# A nanobody against the strands and helix of acylphosphatase

An isoleucine, set between a glutamate and a glycine on a strand of acylphosphatase, offers a binder both a hydrophobic side chain and a backbone to pair with. It lies in a site of strand and helix that is rich in arginine and glutamate. All structures and binding outcomes described here are computational estimates, and none has been measured.

Target sequence: MRHFDIQVYGRVQGVGFRFAARKEARKLGLRGWVSNEMDGSVRAAVEGPEDRCYAFIRWCRQGPGYSWVERIEIGEASCRGLGVFSIR

Starting nanobody: QVQLQESGGGLVQAGGSLTLSCAVSGLTSRILRLGWFRQAPGKEREFVAAISTVLDETYYTDSVKGRFTISRDNAKNTVFLQMNSLKPEDTAVYYCAASKRYKGYGRLTPSQVDYWGQGTQVTVSS

Numbering runs sequentially along each chain and follows no antibody scheme. The isoleucine is target Ile74. At the outset, the nanobody's CDR3 runs along that strand, CDR2 rests on the helix bearing target Tyr54, Ile57, Arg58 and Arg61, and CDR1 reaches target Arg2, Ile74 and Glu76. All changes are in the nanobody, and each variant is compared with its parent, the best design so far.

## p.Leu32Ile

With p.Leu32Ile in CDR1, predicted binding is weaker. Both side chains pack against target Ile74, but binder Arg30 loses its salt bridge to target Glu76 and moves away from the like charge of Arg2. Branching closer to the backbone may shift the loop. The starting design remains the parent.

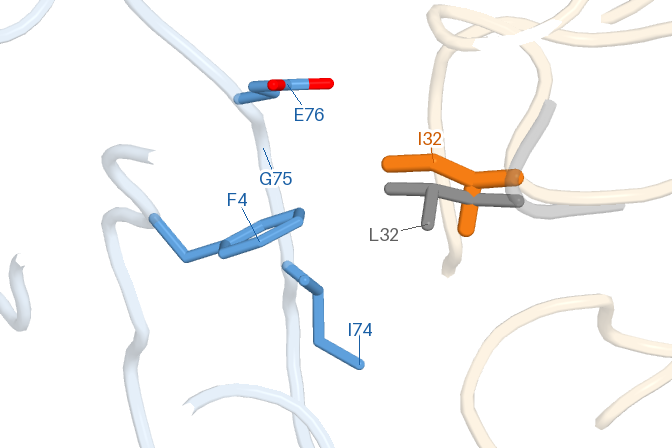
p.Leu32Ile beside target Phe4, Ile74, Gly75 and Glu76, with the old side chain gray, the new one orange and target residues blue. Each close-up shows one of several predicted models, with close polar atoms joined by dashes; the discussion ignores those that don't recur across predictions.

## p.Arg33Asn

The CDR1 change p.Arg33Asn makes predicted binding stronger. Neither residue touches the target consistently, so contacts do not explain the gain. This variant becomes the parent.

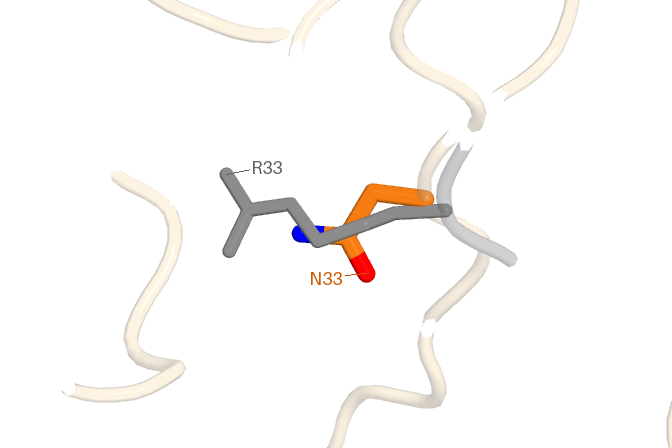
p.Arg33Asn, with no target residue close enough to draw.

## p.Arg30Ser + p.Tyr102Val + p.Gln112Asn

Together, p.Arg30Ser + p.Tyr102Val + p.Gln112Asn give much stronger predicted binding. In CDR1, Arg30 packs on target Arg2 and Glu76, pairing with the glutamate at the price of lying near another positive charge; serine only grazes both. In CDR3, Val102 gives up the tyrosine's contact with target Ile72 but keeps the packing and backbone hydrogen bond with Ile74. Residue 112 makes no steady contact in either form.

Elsewhere, binder Leu32 gains contact with target Phe4 and Gly75, and binder Val54 with Arg58. Smaller side chains may let the surfaces settle closer, although no single change can be credited. All three pass into the new parent.

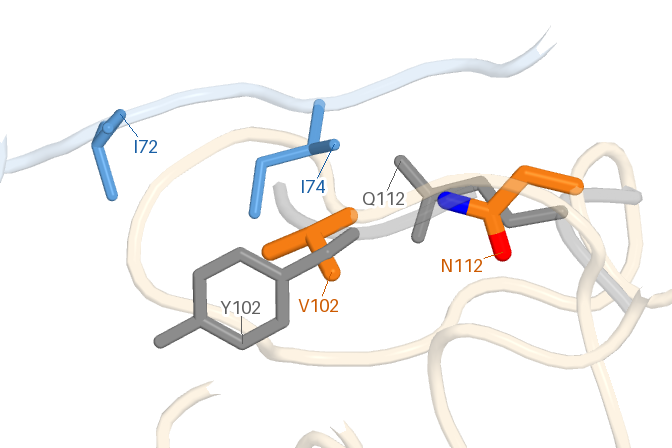
p.Tyr102Val and p.Gln112Asn, shown with target Ile72 and Ile74.

## p.Val54Trp + p.Lys103Arg + p.Tyr105Glu

Predicted binding is much weaker for p.Val54Trp + p.Lys103Arg + p.Tyr105Glu, and the model cannot place the nanobody reliably. In the parent, CDR2's Val54 nestles against target Tyr54, Ile57 and Arg58, while CDR3's Tyr105 hydrogen-bonds to target Glu70 and Lys103 just brushes Glu73. Tryptophan may crowd the helix and glutamate may repel Glu70, but the effects cannot be separated.

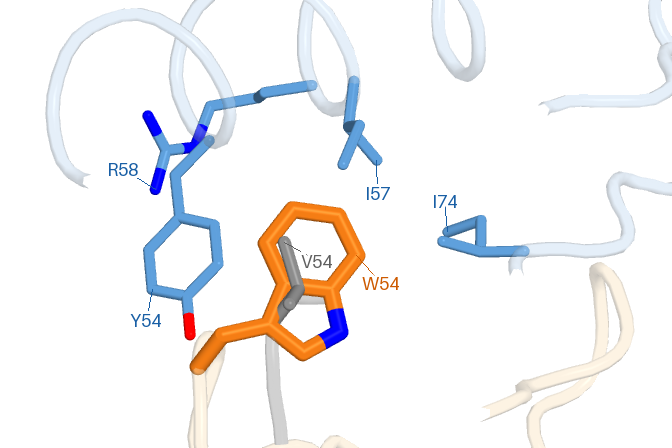
p.Val54Trp with target Tyr54, Ile57, Arg58 and Ile74.

## p.Asn33Gln + p.Lys103Glu + p.Tyr105Gly

The combination p.Asn33Gln + p.Lys103Glu + p.Tyr105Gly leaves predicted binding far weaker. Residue 33 still has no steady contact, and residue 103 still skims target Glu73, now with a like charge. Gly105 loses the tyrosine's hydrogen bond to Glu70 and its packing on Glu70 and Arg71, the most conspicuous loss. Binder Val54 also parts from target Arg58.

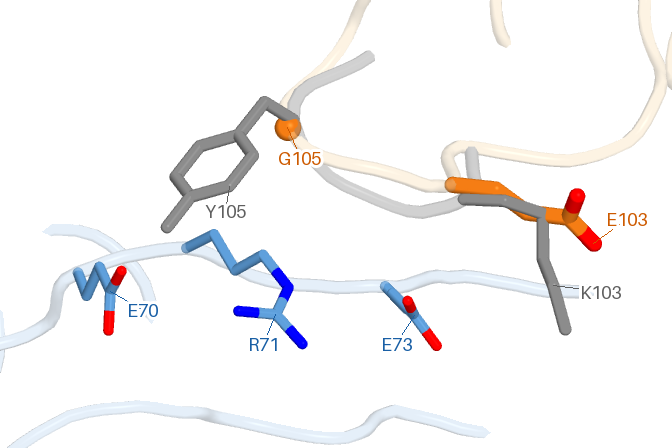
p.Tyr105Gly and p.Lys103Glu near target Glu70, Arg71 and Glu73.

## p.Tyr105Ile

On its own, p.Tyr105Ile produces much weaker predicted binding. Isoleucine still packs on target Arg71 but loses Glu70 altogether, and binder Val54 again leaves Arg58. Hydrophobic bulk seems insufficient here without the tyrosine's reach and its hydroxyl, a natural partner for a carboxylate.

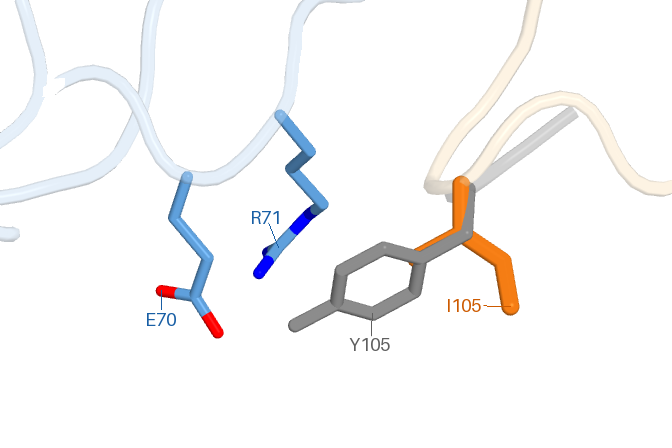
p.Tyr105Ile beside target Glu70 and Arg71.

## p.Arg101Thr + p.Gly104Ser + p.Tyr105Gly

Far weaker binding is predicted for the CDR3 changes p.Arg101Thr + p.Gly104Ser + p.Tyr105Gly. Residue 101 stays at the fringe of target Ile74 and Gly75. Ser104 lacks the glycine's backbone hydrogen bond to Glu73 and only brushes Arg71 and Ile72, while Gly105 has no steady contact. The loop appears to loosen from the strand, and binder Val54 loses its packing on Arg58.

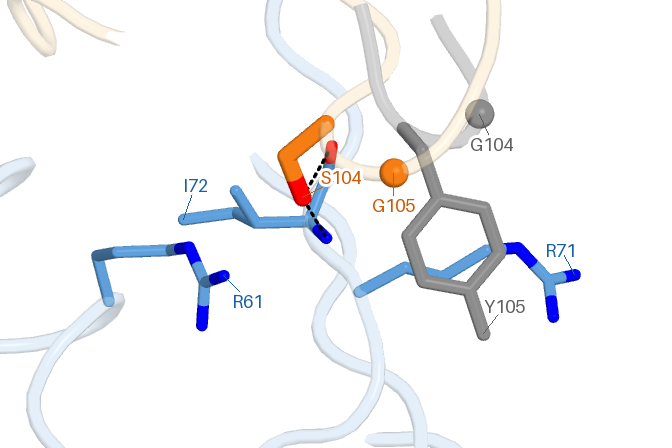
p.Gly104Ser and p.Tyr105Gly with target Arg61, Arg71 and Ile72, the old binder laid onto the new pose.

## p.Gly104Arg

p.Gly104Arg alone makes predicted binding much weaker. The backbone hydrogen bond to target Glu73 disappears, and the arginine makes only glancing contact with Arg71 and Glu73, forming no salt bridge. Since serine also lacks that bond, the loop may need glycine's small size or conformational freedom to present its backbone.

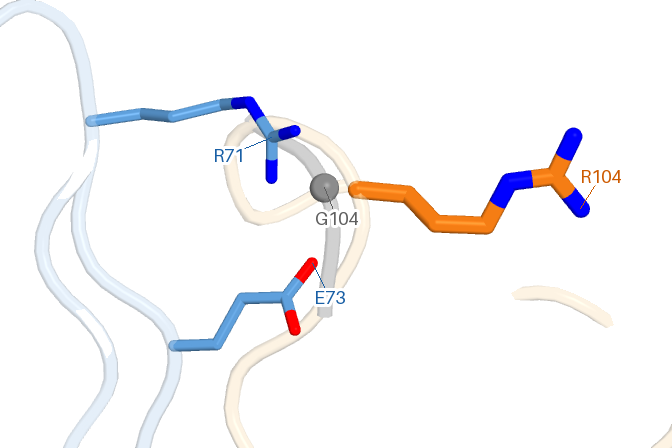
p.Gly104Arg near target Arg71 and Glu73.

## p.Ser30Lys + p.Asp56Gly + p.Tyr105Gly

For p.Ser30Lys + p.Asp56Gly + p.Tyr105Gly, predicted binding is weaker. Lys30 restores the salt bridge to target Glu76, along with the like charge near Arg2. Residue 56 in CDR2 has no steady contact before or after, and Gly105 loses Glu70 and scarcely reaches Arg71. The decline is smaller than in the earlier Gly105 variants, but the differing companion changes obscure why.

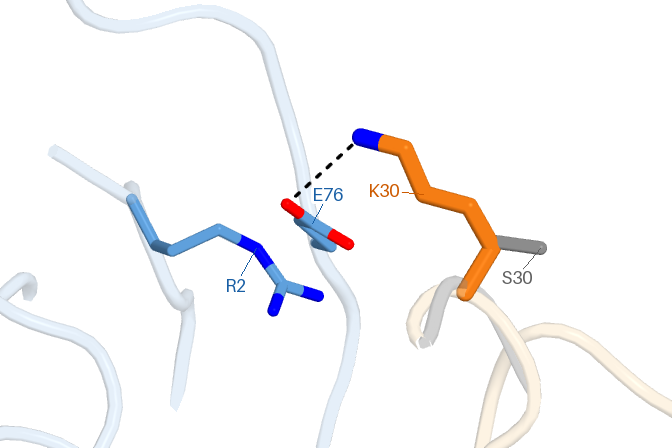
p.Ser30Lys with target Arg2 and Glu76.

## p.Leu32Trp + p.Val54Pro + p.Leu55Ile

With p.Leu32Trp + p.Val54Pro + p.Leu55Ile, predicted binding is far weaker and no dependable arrangement emerges. The parent's Leu32 packs on target Phe4, Ile74 and Gly75, and its Val54 and Leu55 cover the helix, with a backbone hydrogen bond from Val54 to Arg58. Added bulk, a constrained backbone or altered branching could each disturb this fit.

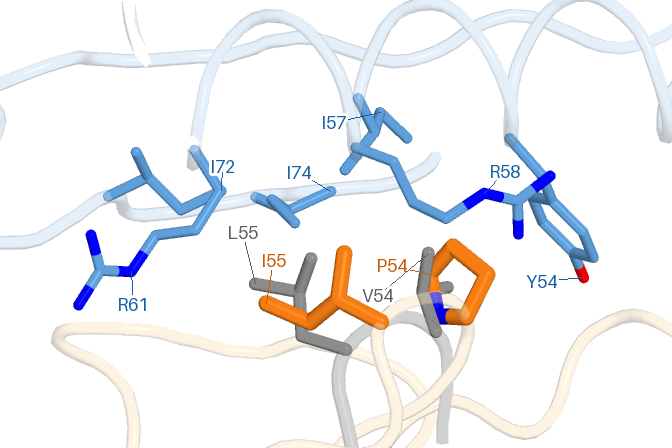
p.Leu55Ile and p.Val54Pro with target Tyr54, Ile57, Arg58, Arg61, Ile72 and Ile74.

## p.Leu32Phe

The single change p.Leu32Phe yields much weaker predicted binding. The ring keeps contact with target Phe4 and reaches Tyr54, but abandons Ile74 and Gly75, while binder Val54 loses Ile57. Taken with the isoleucine variant, this suggests that shape matters here as well as hydrophobicity.

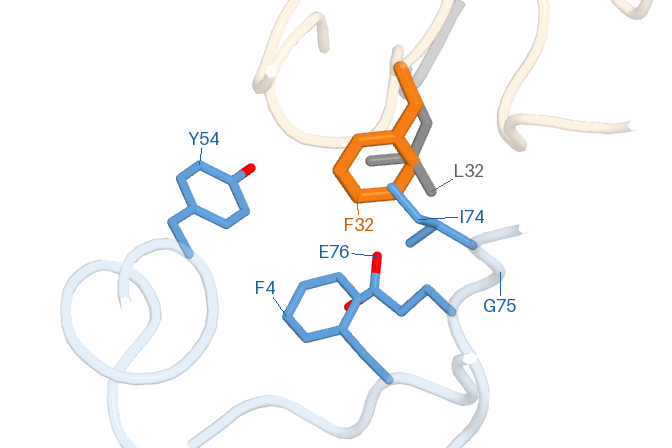
p.Leu32Phe among target Phe4, Tyr54, Ile74, Gly75 and Glu76.

## p.Val54Met + p.Leu55Glu + p.Tyr105Trp

Predicted binding is much weaker after p.Val54Met + p.Leu55Glu + p.Tyr105Trp, and the complex has no reliable geometry. Methionine lengthens a side chain already lying against the helix, and tryptophan lacks the hydroxyl suited to target Glu70. Glutamate might seem a match for target Arg58 and Arg61, but it replaces a leucine that packs on both. Any of these could be responsible.

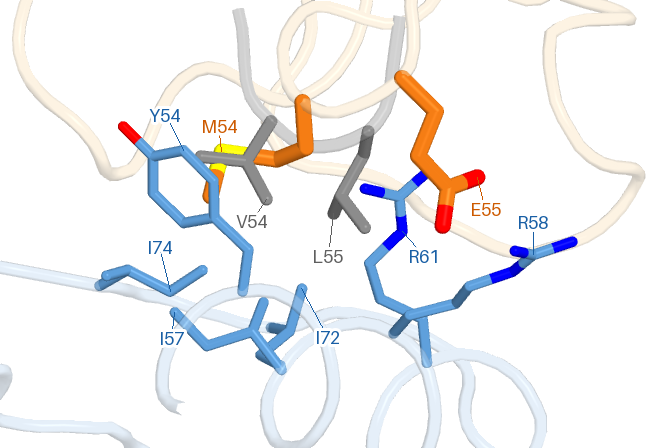
p.Val54Met and p.Leu55Glu with target Tyr54, Ile57, Arg58, Arg61, Ile72 and Ile74.

## p.Tyr105Asn

p.Tyr105Asn gives far weaker predicted binding. Asparagine can donate hydrogen bonds, yet it makes none to target Glu70 and only grazes Arg71, probably because it is too short. Binder Val54 also loses its packing on Arg58.

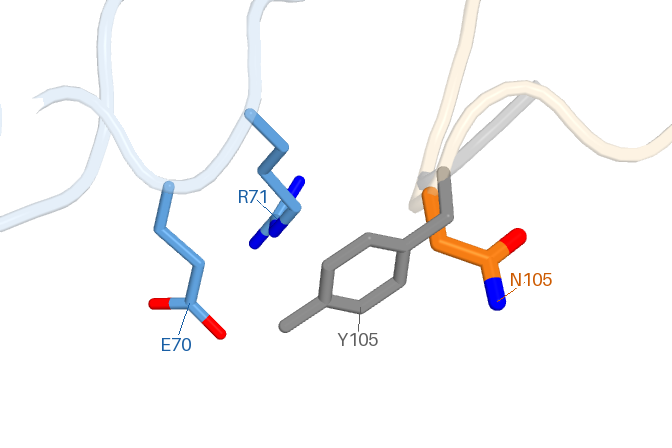
p.Tyr105Asn beside target Glu70 and Arg71.

## p.Tyr105Val

With p.Tyr105Val, predicted binding is again much weaker. Valine loses target Glu70 and hardly meets Arg71. Binder Val54 parts from Arg58 here too, suggesting that the CDR3 tyrosine helps seat CDR2 on the helix.

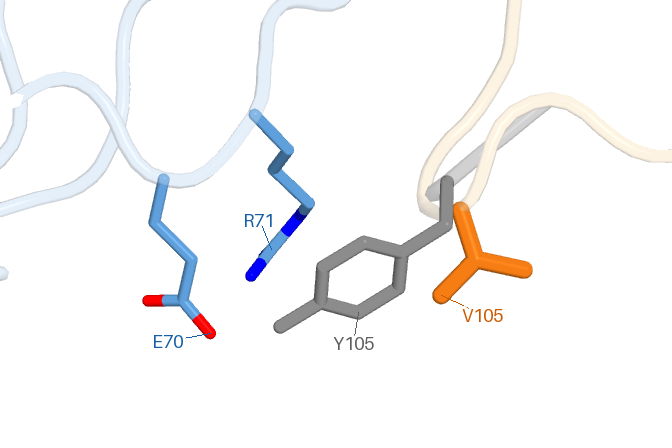
p.Tyr105Val beside target Glu70 and Arg71.

## p.Ser29Arg

The CDR1 change p.Ser29Arg leaves predicted binding essentially unchanged. The backbone hydrogen bond to target Arg2 survives. The new side chain packs on Arg2 but brings a like charge close to it, and these effects may cancel. The parent keeps its serine.

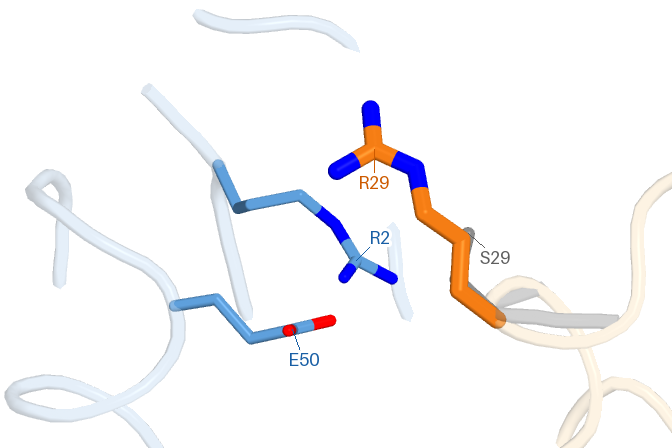
p.Ser29Arg near target Arg2 and Glu50.

## p.Leu55Lys

Much weaker binding is predicted for p.Leu55Lys, with no trustworthy placement of the nanobody. Leucine packs against target Arg58 and Arg61, whose long side chains offer nonpolar surface. Lysine would put a positive charge beside both, making repulsion a plausible cause.

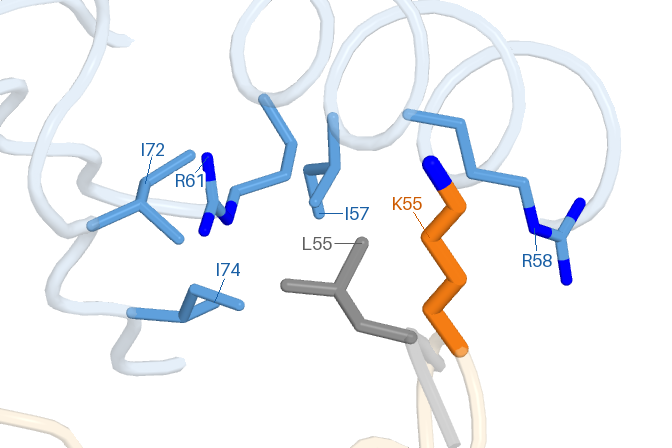
p.Leu55Lys with target Ile57, Arg58, Arg61, Ile72 and Ile74, the variant laid onto the parent's pose.

## What the site asks of a binder

The best design carries p.Arg30Ser + p.Arg33Asn + p.Tyr102Val + p.Gln112Asn. Its predicted binding is much stronger than that of the starting nanobody, and its interface is modelled with confidence.

Final nanobody: QVQLQESGGGLVQAGGSLTLSCAVSGLTSSILNLGWFRQAPGKEREFVAAISTVLDETYYTDSVKGRFTISRDNAKNTVFLQMNSLKPEDTAVYYCAASKRVKGYGRLTPSNVDYWGQGTQVTVSS

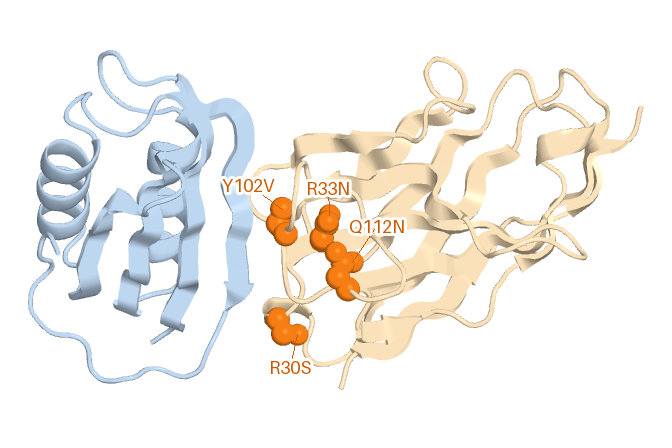
The final complex, with the target pale blue, the binder pale orange and side chains that differ from the start as orange spheres.

Along the strand, the predictions favor a CDR3 that pairs through its backbone, with Val102 against target Ile74 and Gly104 bonded to Glu73. They favor tyrosine at binder position 105, where it packs on target Glu70 and Arg71 and hydrogen-bonds to Glu70.

In CDR1, they favor leucine at position 32 against target Phe4, Ile74 and Gly75. Position 29 bonds to Arg2 through its backbone and tolerates serine or arginine. Asparagine is preferred to arginine at 33 for reasons the contacts leave open, and the best design does without a salt bridge from position 30 to Glu76.

On the helix, the favored design lays binder Val54 and Leu55 across target Tyr54, Ile57, Arg58 and Arg61, with binder Glu57 forming a salt bridge to Arg61. Leu55 has direct support, whereas Val54 is changed only in combinations and Glu57 is untested. The predictions argue against a positive charge at binder position 55, an aromatic or β-branched residue at 32, a side chain at 104, and replacing Tyr105.